Student: Which surface of the target, a phage gp6-like head-tail connector protein from Neisseriaceae, does this nanobody cover?

Target: MKFITVEELKLWARIDEDGEPDSFFEALIEAASAVVLDHIGKPEHIGWDLKKPATMPKQVKQAVCLAAAALYADRENGNPLTPAVRAILMPLRSLPYA

Starting nanobody: QVKLEESGGGLVQAGGSLRLSCAASERIPNPLLMAWFRQAPGAEREFVAVIVVVSDNTYYADSVKGRFTISRDNAKVTVYLQMNNLKREDTAVYFCAVRALIISGGHSTIKTYWGQGTQVTVSS

Predicted complex (target, then binder):
């Protein structure tokens, strides 16, 4: 699943002139989306139905943009779970019953 | 220590086929992306193909779409590139890469493993 578009990533990360095809960015977005979703764990506990895009928390797009940008910026060591990404996702990971 | 080793390169006539393989020396935990890149003489390294491991979705550079197929085996540590209808423009050193998200002690790190490259030469 991809939670943002290539256009959104390029705008967020200020990627104006890159030689990479859109398919390359699509793969990074899908990878970043998967990492973010796995980090959240149980989207249903925060009212997010994966089949209903309108239920997606707005913070998810921000987190995926940052995660994909990290994968892009450093192809050797770019970690999609940056401190900023983790901070954005922390409220979405709240323990059940907490 | 994990090492990637490419094989299957060589000299082939235009219109021919080659199958590249990339094997890890030991299991890579939590692979995220498995990819092929190439670099022709005097050019920058360019993206060829990638698998997003969680979904097995594949993505290709426009120049190889419909001719090349990336795949992996069930062990998730061997990557293949089937190259059909080869053209002179496909001549390059081909590199495999695996990016893994390694989780240890409450921390996560990313590691990108690269092979040494295998030469593909397409003659007319």
């Amino acid at each position: 699943m991809k939670f943002i578009t290539v256009e959104e990533l390029k705008l967020w990360a200020r990627i104006d002139e890159d030689g990479e095809p859109d398919s390359f960015f699509e793969a990074l977005i899908e990878a970043a989306s998967a990492v973010v979703l796995d980090h959240i764990g149980k989207p249903e506990h925060i009212g997010w139905d994966l089949k209903k895009p309108a239920t997606m928390p707005k913070q998810v797009k921000q987190a995926v943009c940052l995660a994909a940008a990290a994968l892009y910026a450093d192809r050797e060591n770019g970690n999609p779970l940056t401190p900023a990404v983790r901070a954005i996702l922390m409220p979405l990971r709240s323990l059940p019953y907490a | 220590q994990v090492k990637l080793e490419e094989s299957g390169g060589g000299l082939v006539q235009a219109g021919g086929s080659l199958r590249l393989s990339c094997a890890a020396s030991e299991r890579i935990p939590n692979p995220l992306l498995m990819a092929w890149f190439r670099q022709a003489p005097g050019a920058e390294r360019e993206f060829v193909a990638v698998i997003v491991v969680v979904s097995d979705n594949t993505y290709y550079a426009d120049s190889v779409k419909g001719r090349f197929t990336i795949s992996r085996d069930n062990a998730k540590v061997t990557v293949y590139l089937q190259m059909n209808n080869l053209k002179r423009e496909d001549t390059a050193v081909y590199f495999c890469a695996v990016r893994a998200l390694i989780i240890s002690g409450g921390h996560s790190t990313i590691k990108t493993y690269w092979g040494q490259g295998t030469q593909v030469t397409v003659s007319s």

Tutor: Mainly the target's helix from Ser23 to Val35 and its loop from Asp74 to Leu81. Numbering is sequential along each chain, with no antibody scheme. All structures and binding effects here are computed estimates, untested by experiment.

Student: How does the variant with Ser108 to Glu, in CDR3, stack up against the parent, our best design so far?

Tutor: Behind it in predicted binding. Ser108 hydrogen-bonds to the target's Arg86 and, through its backbone, to Asn79. Glu forms a salt bridge with Arg86 and rests against Leu81, but loses the Asn79 bond. The charge pair apparently fails to compensate.

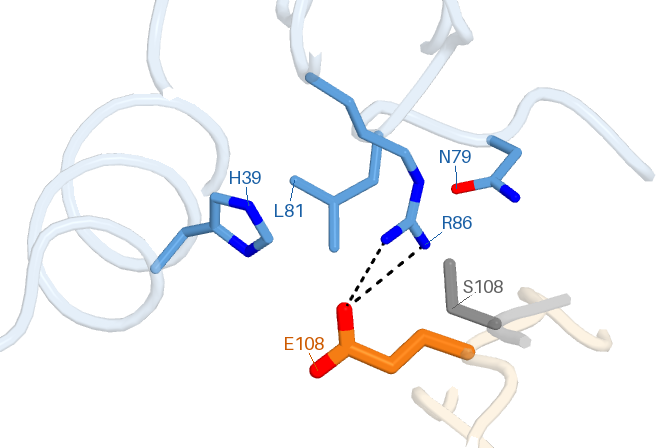
Ser108 to Glu near the target's Asn79, Leu81 and Arg86, with the old side chain gray, the new one orange and target residues blue. The close-ups each come from a single predicted structure, whose polar contacts are dashed; a bond that most other predictions lack is treated as absent in the text.

Student: What impact does Tyr59 to Leu, in CDR2, have on the bound state?

Tutor: It is predicted to be greatly destabilised. Tyr59 lies against the target's Ser23, Glu26 and Ala27 and hydrogen-bonds to Lys2 and Glu30. Leu has neither ring nor hydroxyl, and no reliable bound arrangement emerges, so its contacts are unknown.

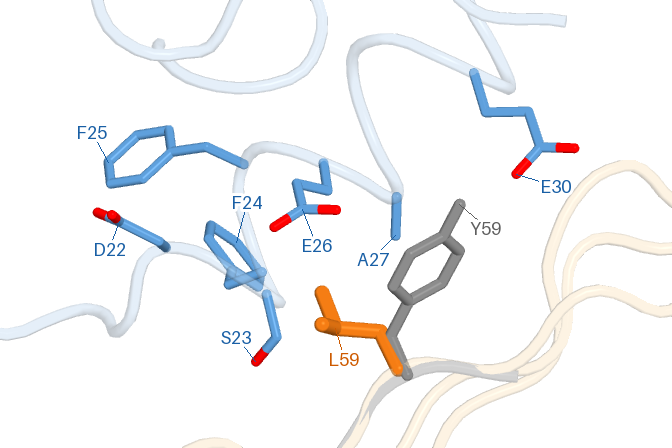
Tyr59 to Leu, overlaid on the parent's pose, near the target's Ser23, Glu26, Ala27 and Glu30.

Student: Does Ile110 to Ala, in CDR3, reduce binding?

Tutor: No, it increases predicted binding, and this variant becomes the parent. Ile touches the target's Asn77, Gly78 and Asn79, while Ala keeps only Asn79. In CDR1, Leu33 gains contact with the target's Ala27 and Leu32 leaves Ala31. Perhaps a small side chain lets the binder settle more comfortably.

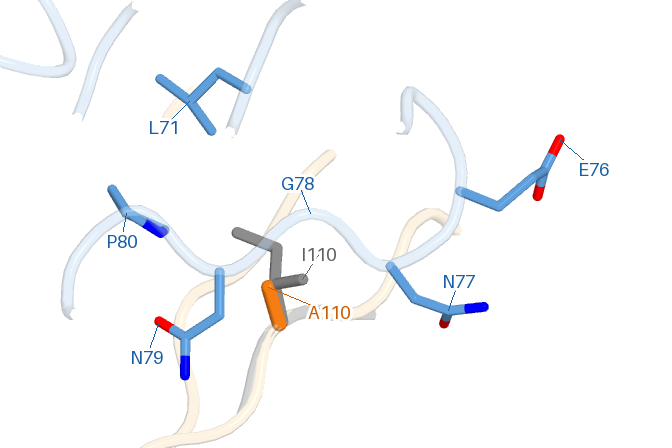
Ile110 to Ala beside the target's Asn77, Gly78 and Asn79.

Student: What consequence does Arg99 to Trp have, also in CDR3?

Tutor: Modelled binding becomes weaker. Arg99 leans on the target's Leu71 and Arg75 and hydrogen-bonds to the backbone of Asp74, Arg75 and Gly78. Trp trades these for contact with Phe24, and the binder's Trp114 loses its bond to Glu76. Arginine's hydrogen-bond donors probably suit the loop's carbonyl oxygens better.

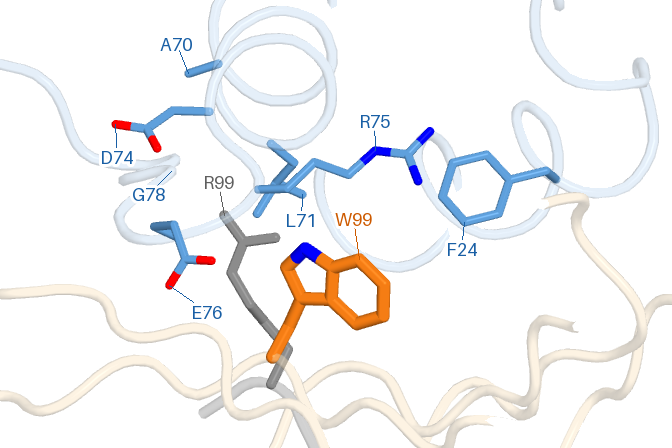
Arg99 to Trp among the target's Phe24, Leu71, Asp74, Arg75 and Gly78.

Student: Is binding lower or higher after Asn57 to Ser, in CDR2?

Tutor: Neither; the prediction is essentially the same, and Asn stays. Ser gives up packing against the target's Glu30 but preserves the hydrogen bond to it, which may be enough.

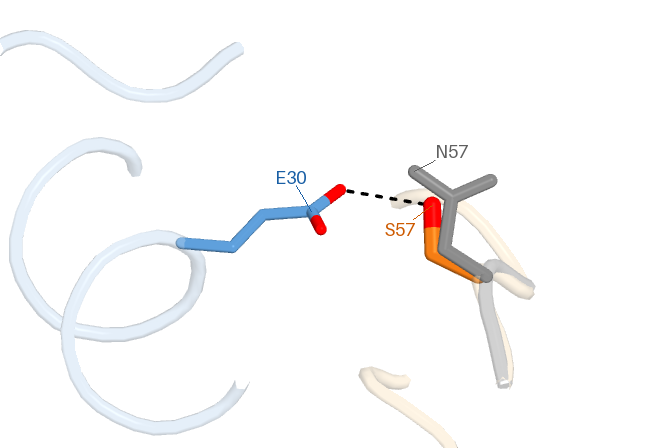
Asn57 to Ser beside the target's Glu30.

Student: How does Ala110 to Asn compare with the parent?

Tutor: It falls behind in the predictions. Asn adds the target's Gly78 to Ala's contact with Asn79, but gains no hydrogen bond, so it may be crowding the loop for little return.

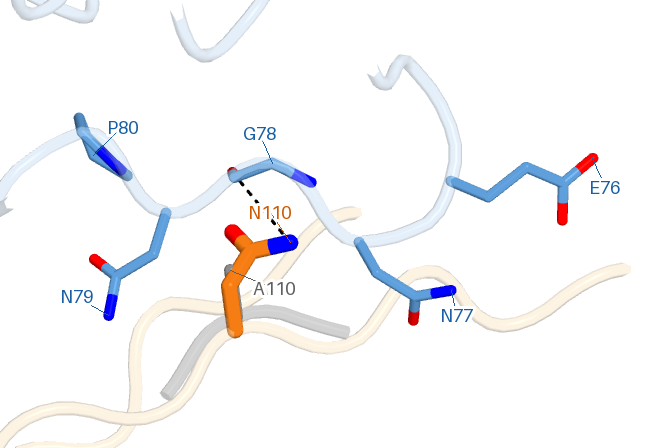
Ala110 to Asn near the target's Gly78 and Asn79.

Student: How does Leu32 to Thr, in CDR1, affect the bound state?

Tutor: The modelled complex is strongly destabilised. Leu32 makes a hydrophobic contact with the target's Val35. The shorter, more polar Thr holds no lasting contact, and neighbouring Leu33 slips off Ala27. Leucine's nonpolar reach seems important here.

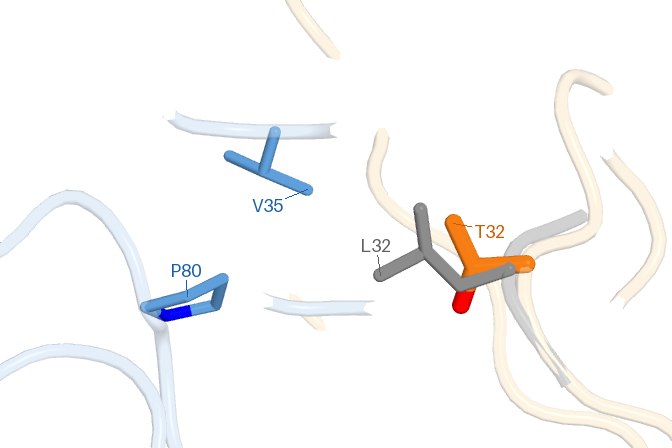
Leu32 to Thr near the target's Val35 and Pro80.

Student: Does Asn57 to His reduce binding?

Tutor: No, predicted binding holds, and the parent is unchanged. Like Asn, His both touches the target's Glu30 and hydrogen-bonds to it. This position appears to accept polar side chains of different sizes.

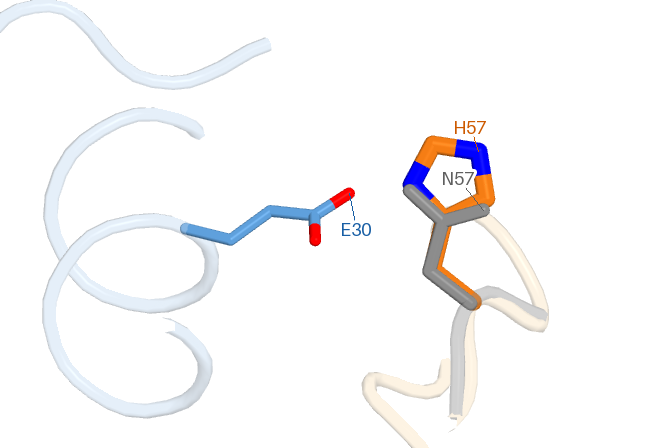
Asn57 to His beside the target's Glu30.

Student: What follows from Ala110 to Phe?

Tutor: Expected binding becomes weaker. The ring reaches beyond the target's Asn79 to Pro80 and Leu81, while the binder's Leu101 loses Pro80. Phe may simply be displacing a useful neighbour.

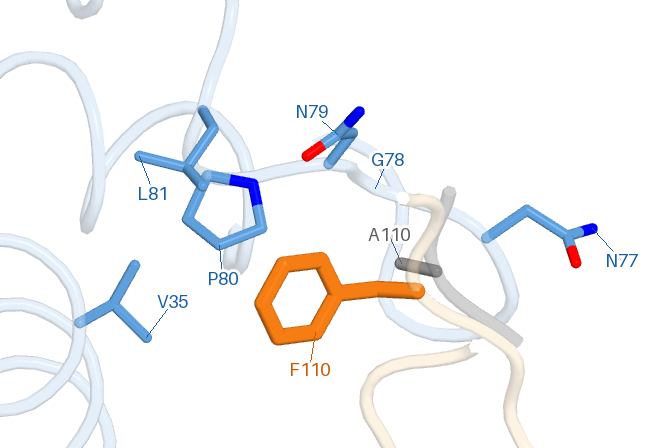
Ala110 to Phe near the target's Asn79, Pro80 and Leu81.

Student: Is binding lower or higher after Arg99 to Tyr?

Tutor: Much lower, by prediction. Tyr still touches the target's Arg75, but loses Leu71 and the hydrogen bonds to the loop's backbone. The binder's Trp114 again lets go of Glu76. Neither aromatic ring seems able to do arginine's polar job.

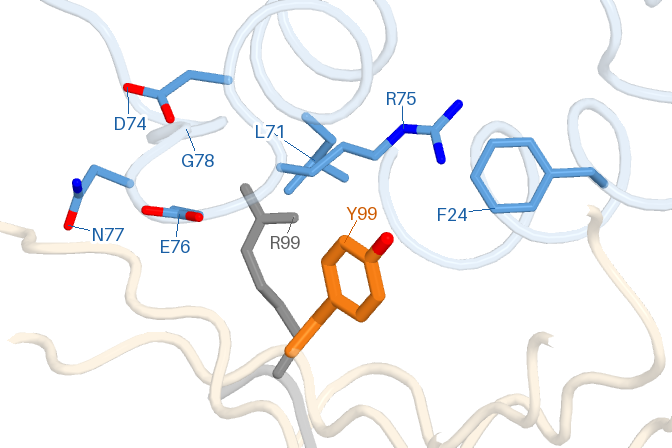
Arg99 to Tyr near the target's Leu71, Asp74, Arg75 and Gly78.

Student: Where does Leu101 to Asn, in CDR3, stand against the parent?

Tutor: Behind it in computed binding. Leu101 nestles against the target's Val35 and Pro80, whereas Asn only grazes them and nearby Asn79 and Leu81. A polar amide is probably a poor match for this largely hydrophobic patch.

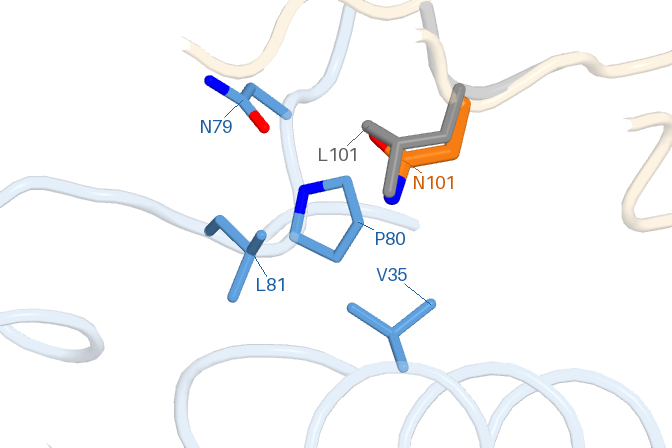
Leu101 to Asn near the target's Val35, Asn79, Pro80 and Leu81.

Student: What does Tyr59 to Asn do to the bound state?

Tutor: It destabilises it greatly in the predictions. Asn retains contact with the target's Ser23, but loses Glu26, Ala27 and the bonds to Lys2 and Glu30. Since Leu also fares badly, the site likely needs tyrosine's combination of a broad ring and a far-reaching hydroxyl.

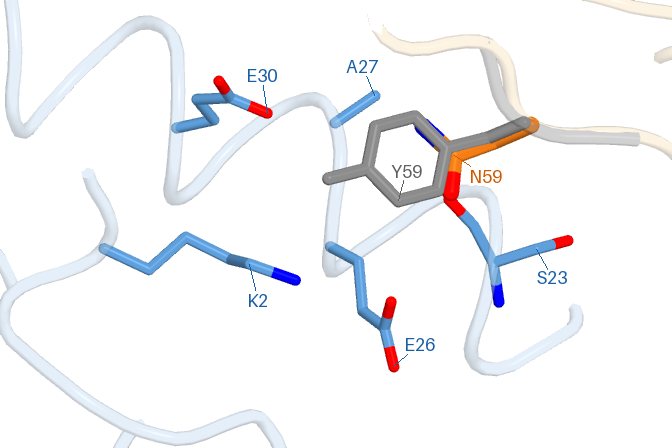
Tyr59 to Asn near the target's Lys2, Ser23, Glu26, Ala27 and Glu30.

Student: Does Val50 to Ala, in CDR2, reduce binding?

Tutor: No, modelled binding holds, and Val stays. Val50 rests on the target's Ala27, which the smaller replacement only brushes. That contact appears to contribute little.

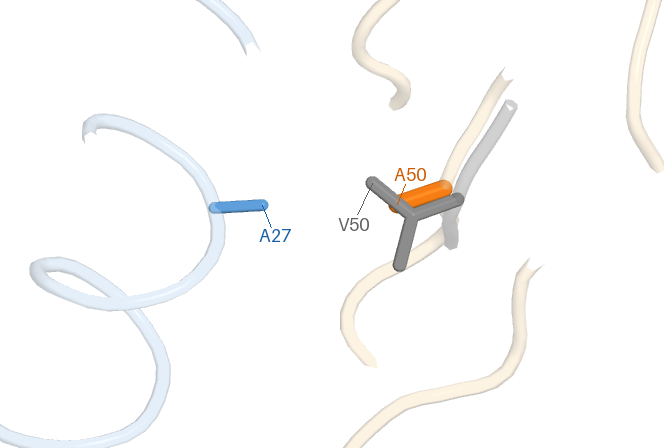
Val50 to Ala beside the target's Ala27.

Student: What consequence does Ala110 to His have?

Tutor: Predicted binding becomes weaker. His spreads from the target's Asn79 onto Gly78 and Pro80, while the binder's Leu101 loses Pro80 and its Leu33 loses Ala27. Ile, Asn, Phe and His all touch more of the loop than Ala and all trail it, suggesting that space is tight.

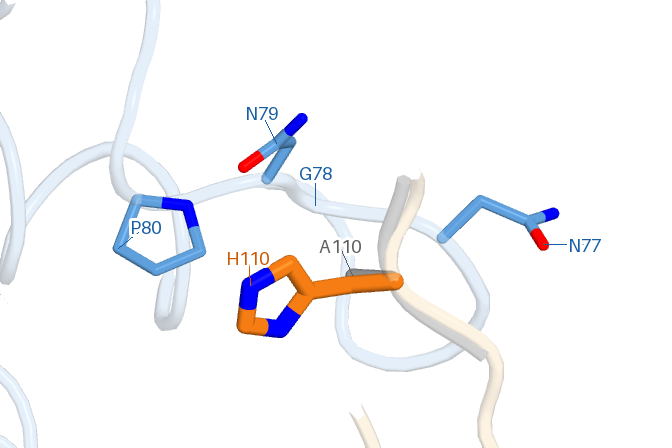
Ala110 to His near the target's Gly78, Asn79 and Pro80.

Student: Is binding lower or higher after Thr109 to Tyr, in CDR3?

Tutor: Higher in the predictions, so this variant becomes the parent. Thr hardly reaches the target's Asn79, whereas Tyr lies against Asn77. The binder's Ala110 exchanges its Asn79 contact for a backbone-to-backbone hydrogen bond with Gly78, and its Arg99 loses bonds to the backbone of Arg75 and Gly78. The ring contact and new backbone pairing plausibly outweigh those losses.

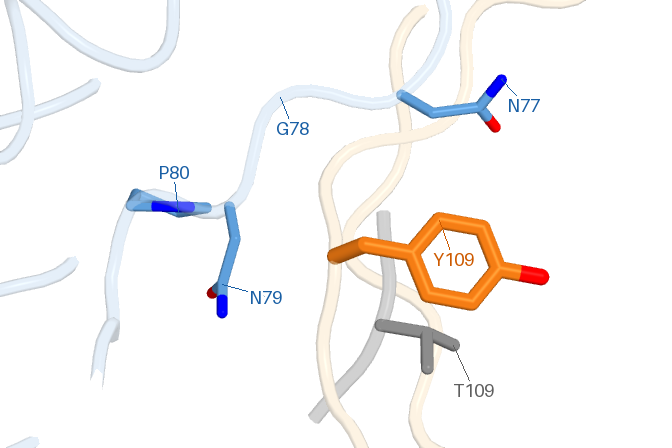
Thr109 to Tyr near the target's Asn77, Gly78 and Asn79.

Student: How does Arg99 to Lys stack up against this parent?

Tutor: Behind it in expected binding. Here Arg99 touches the target's Leu71 and Arg75 and hydrogen-bonds to the backbone of Leu71 and Asp74. Lys still touches Leu71 but bonds to the backbone of Arg75 instead. Positive charge alone seems insufficient; arginine's broad guanidinium group may bridge the carbonyls better.

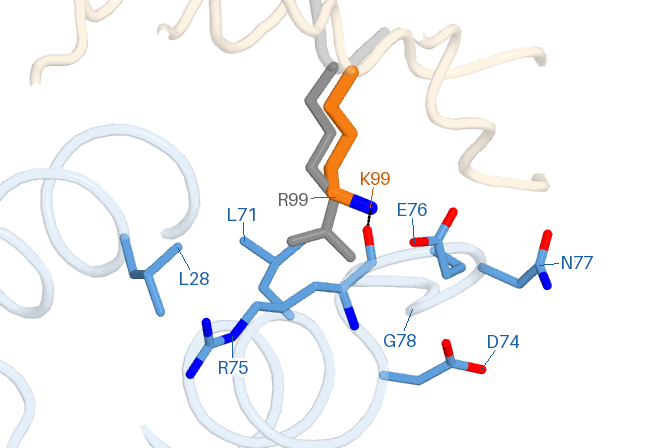
Arg99 to Lys near the target's Leu71, Asp74 and Arg75.

Student: Which design is best overall?

Tutor: The one carrying Ile110 to Ala and Thr109 to Tyr. It is predicted to bind far better than the starting nanobody, with a confidently modelled interface.

Final nanobody: QVKLEESGGGLVQAGGSLRLSCAASERIPNPLLMAWFRQAPGAEREFVAVIVVVSDNTYYADSVKGRFTISRDNAKVTVYLQMNNLKREDTAVYFCAVRALIISGGHSYAKTYWGQGTQVTVSS

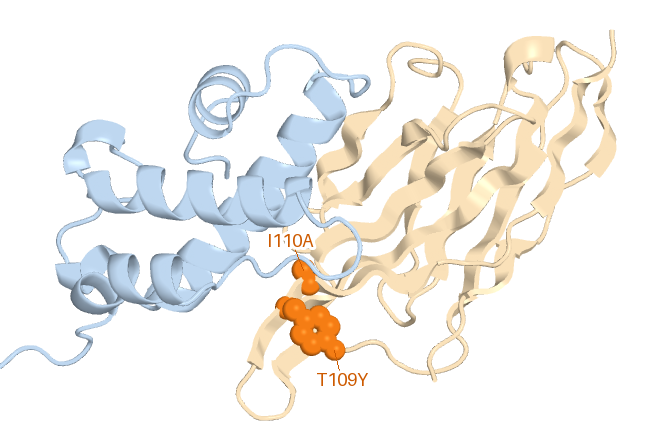
The whole final complex, with the target pale blue, the binder pale orange and side chains that differ from the start as orange spheres.

Student: So what does this target want from a binder?

Tutor: Along the target's helix, the predictions favor the binder's Tyr59 spanning to Lys2 and Glu30, and hydrophobic Leu32 against Val35. Binder position 57 accepts Asn, Ser or His bonding to Glu30, and position 50 tolerates Val or Ala.

At the target's loop, they favor the binder's Arg99 for backbone hydrogen bonds, Leu101 against Pro80, Ser108 by Asn79 and Arg86, Tyr109 against Asn77, and a small Ala110. They argue against shortening Tyr59, swapping Leu32 or Leu101 for polar residues, replacing Arg99 with a ring or Lys, putting Glu at 108, and adding bulk at 110.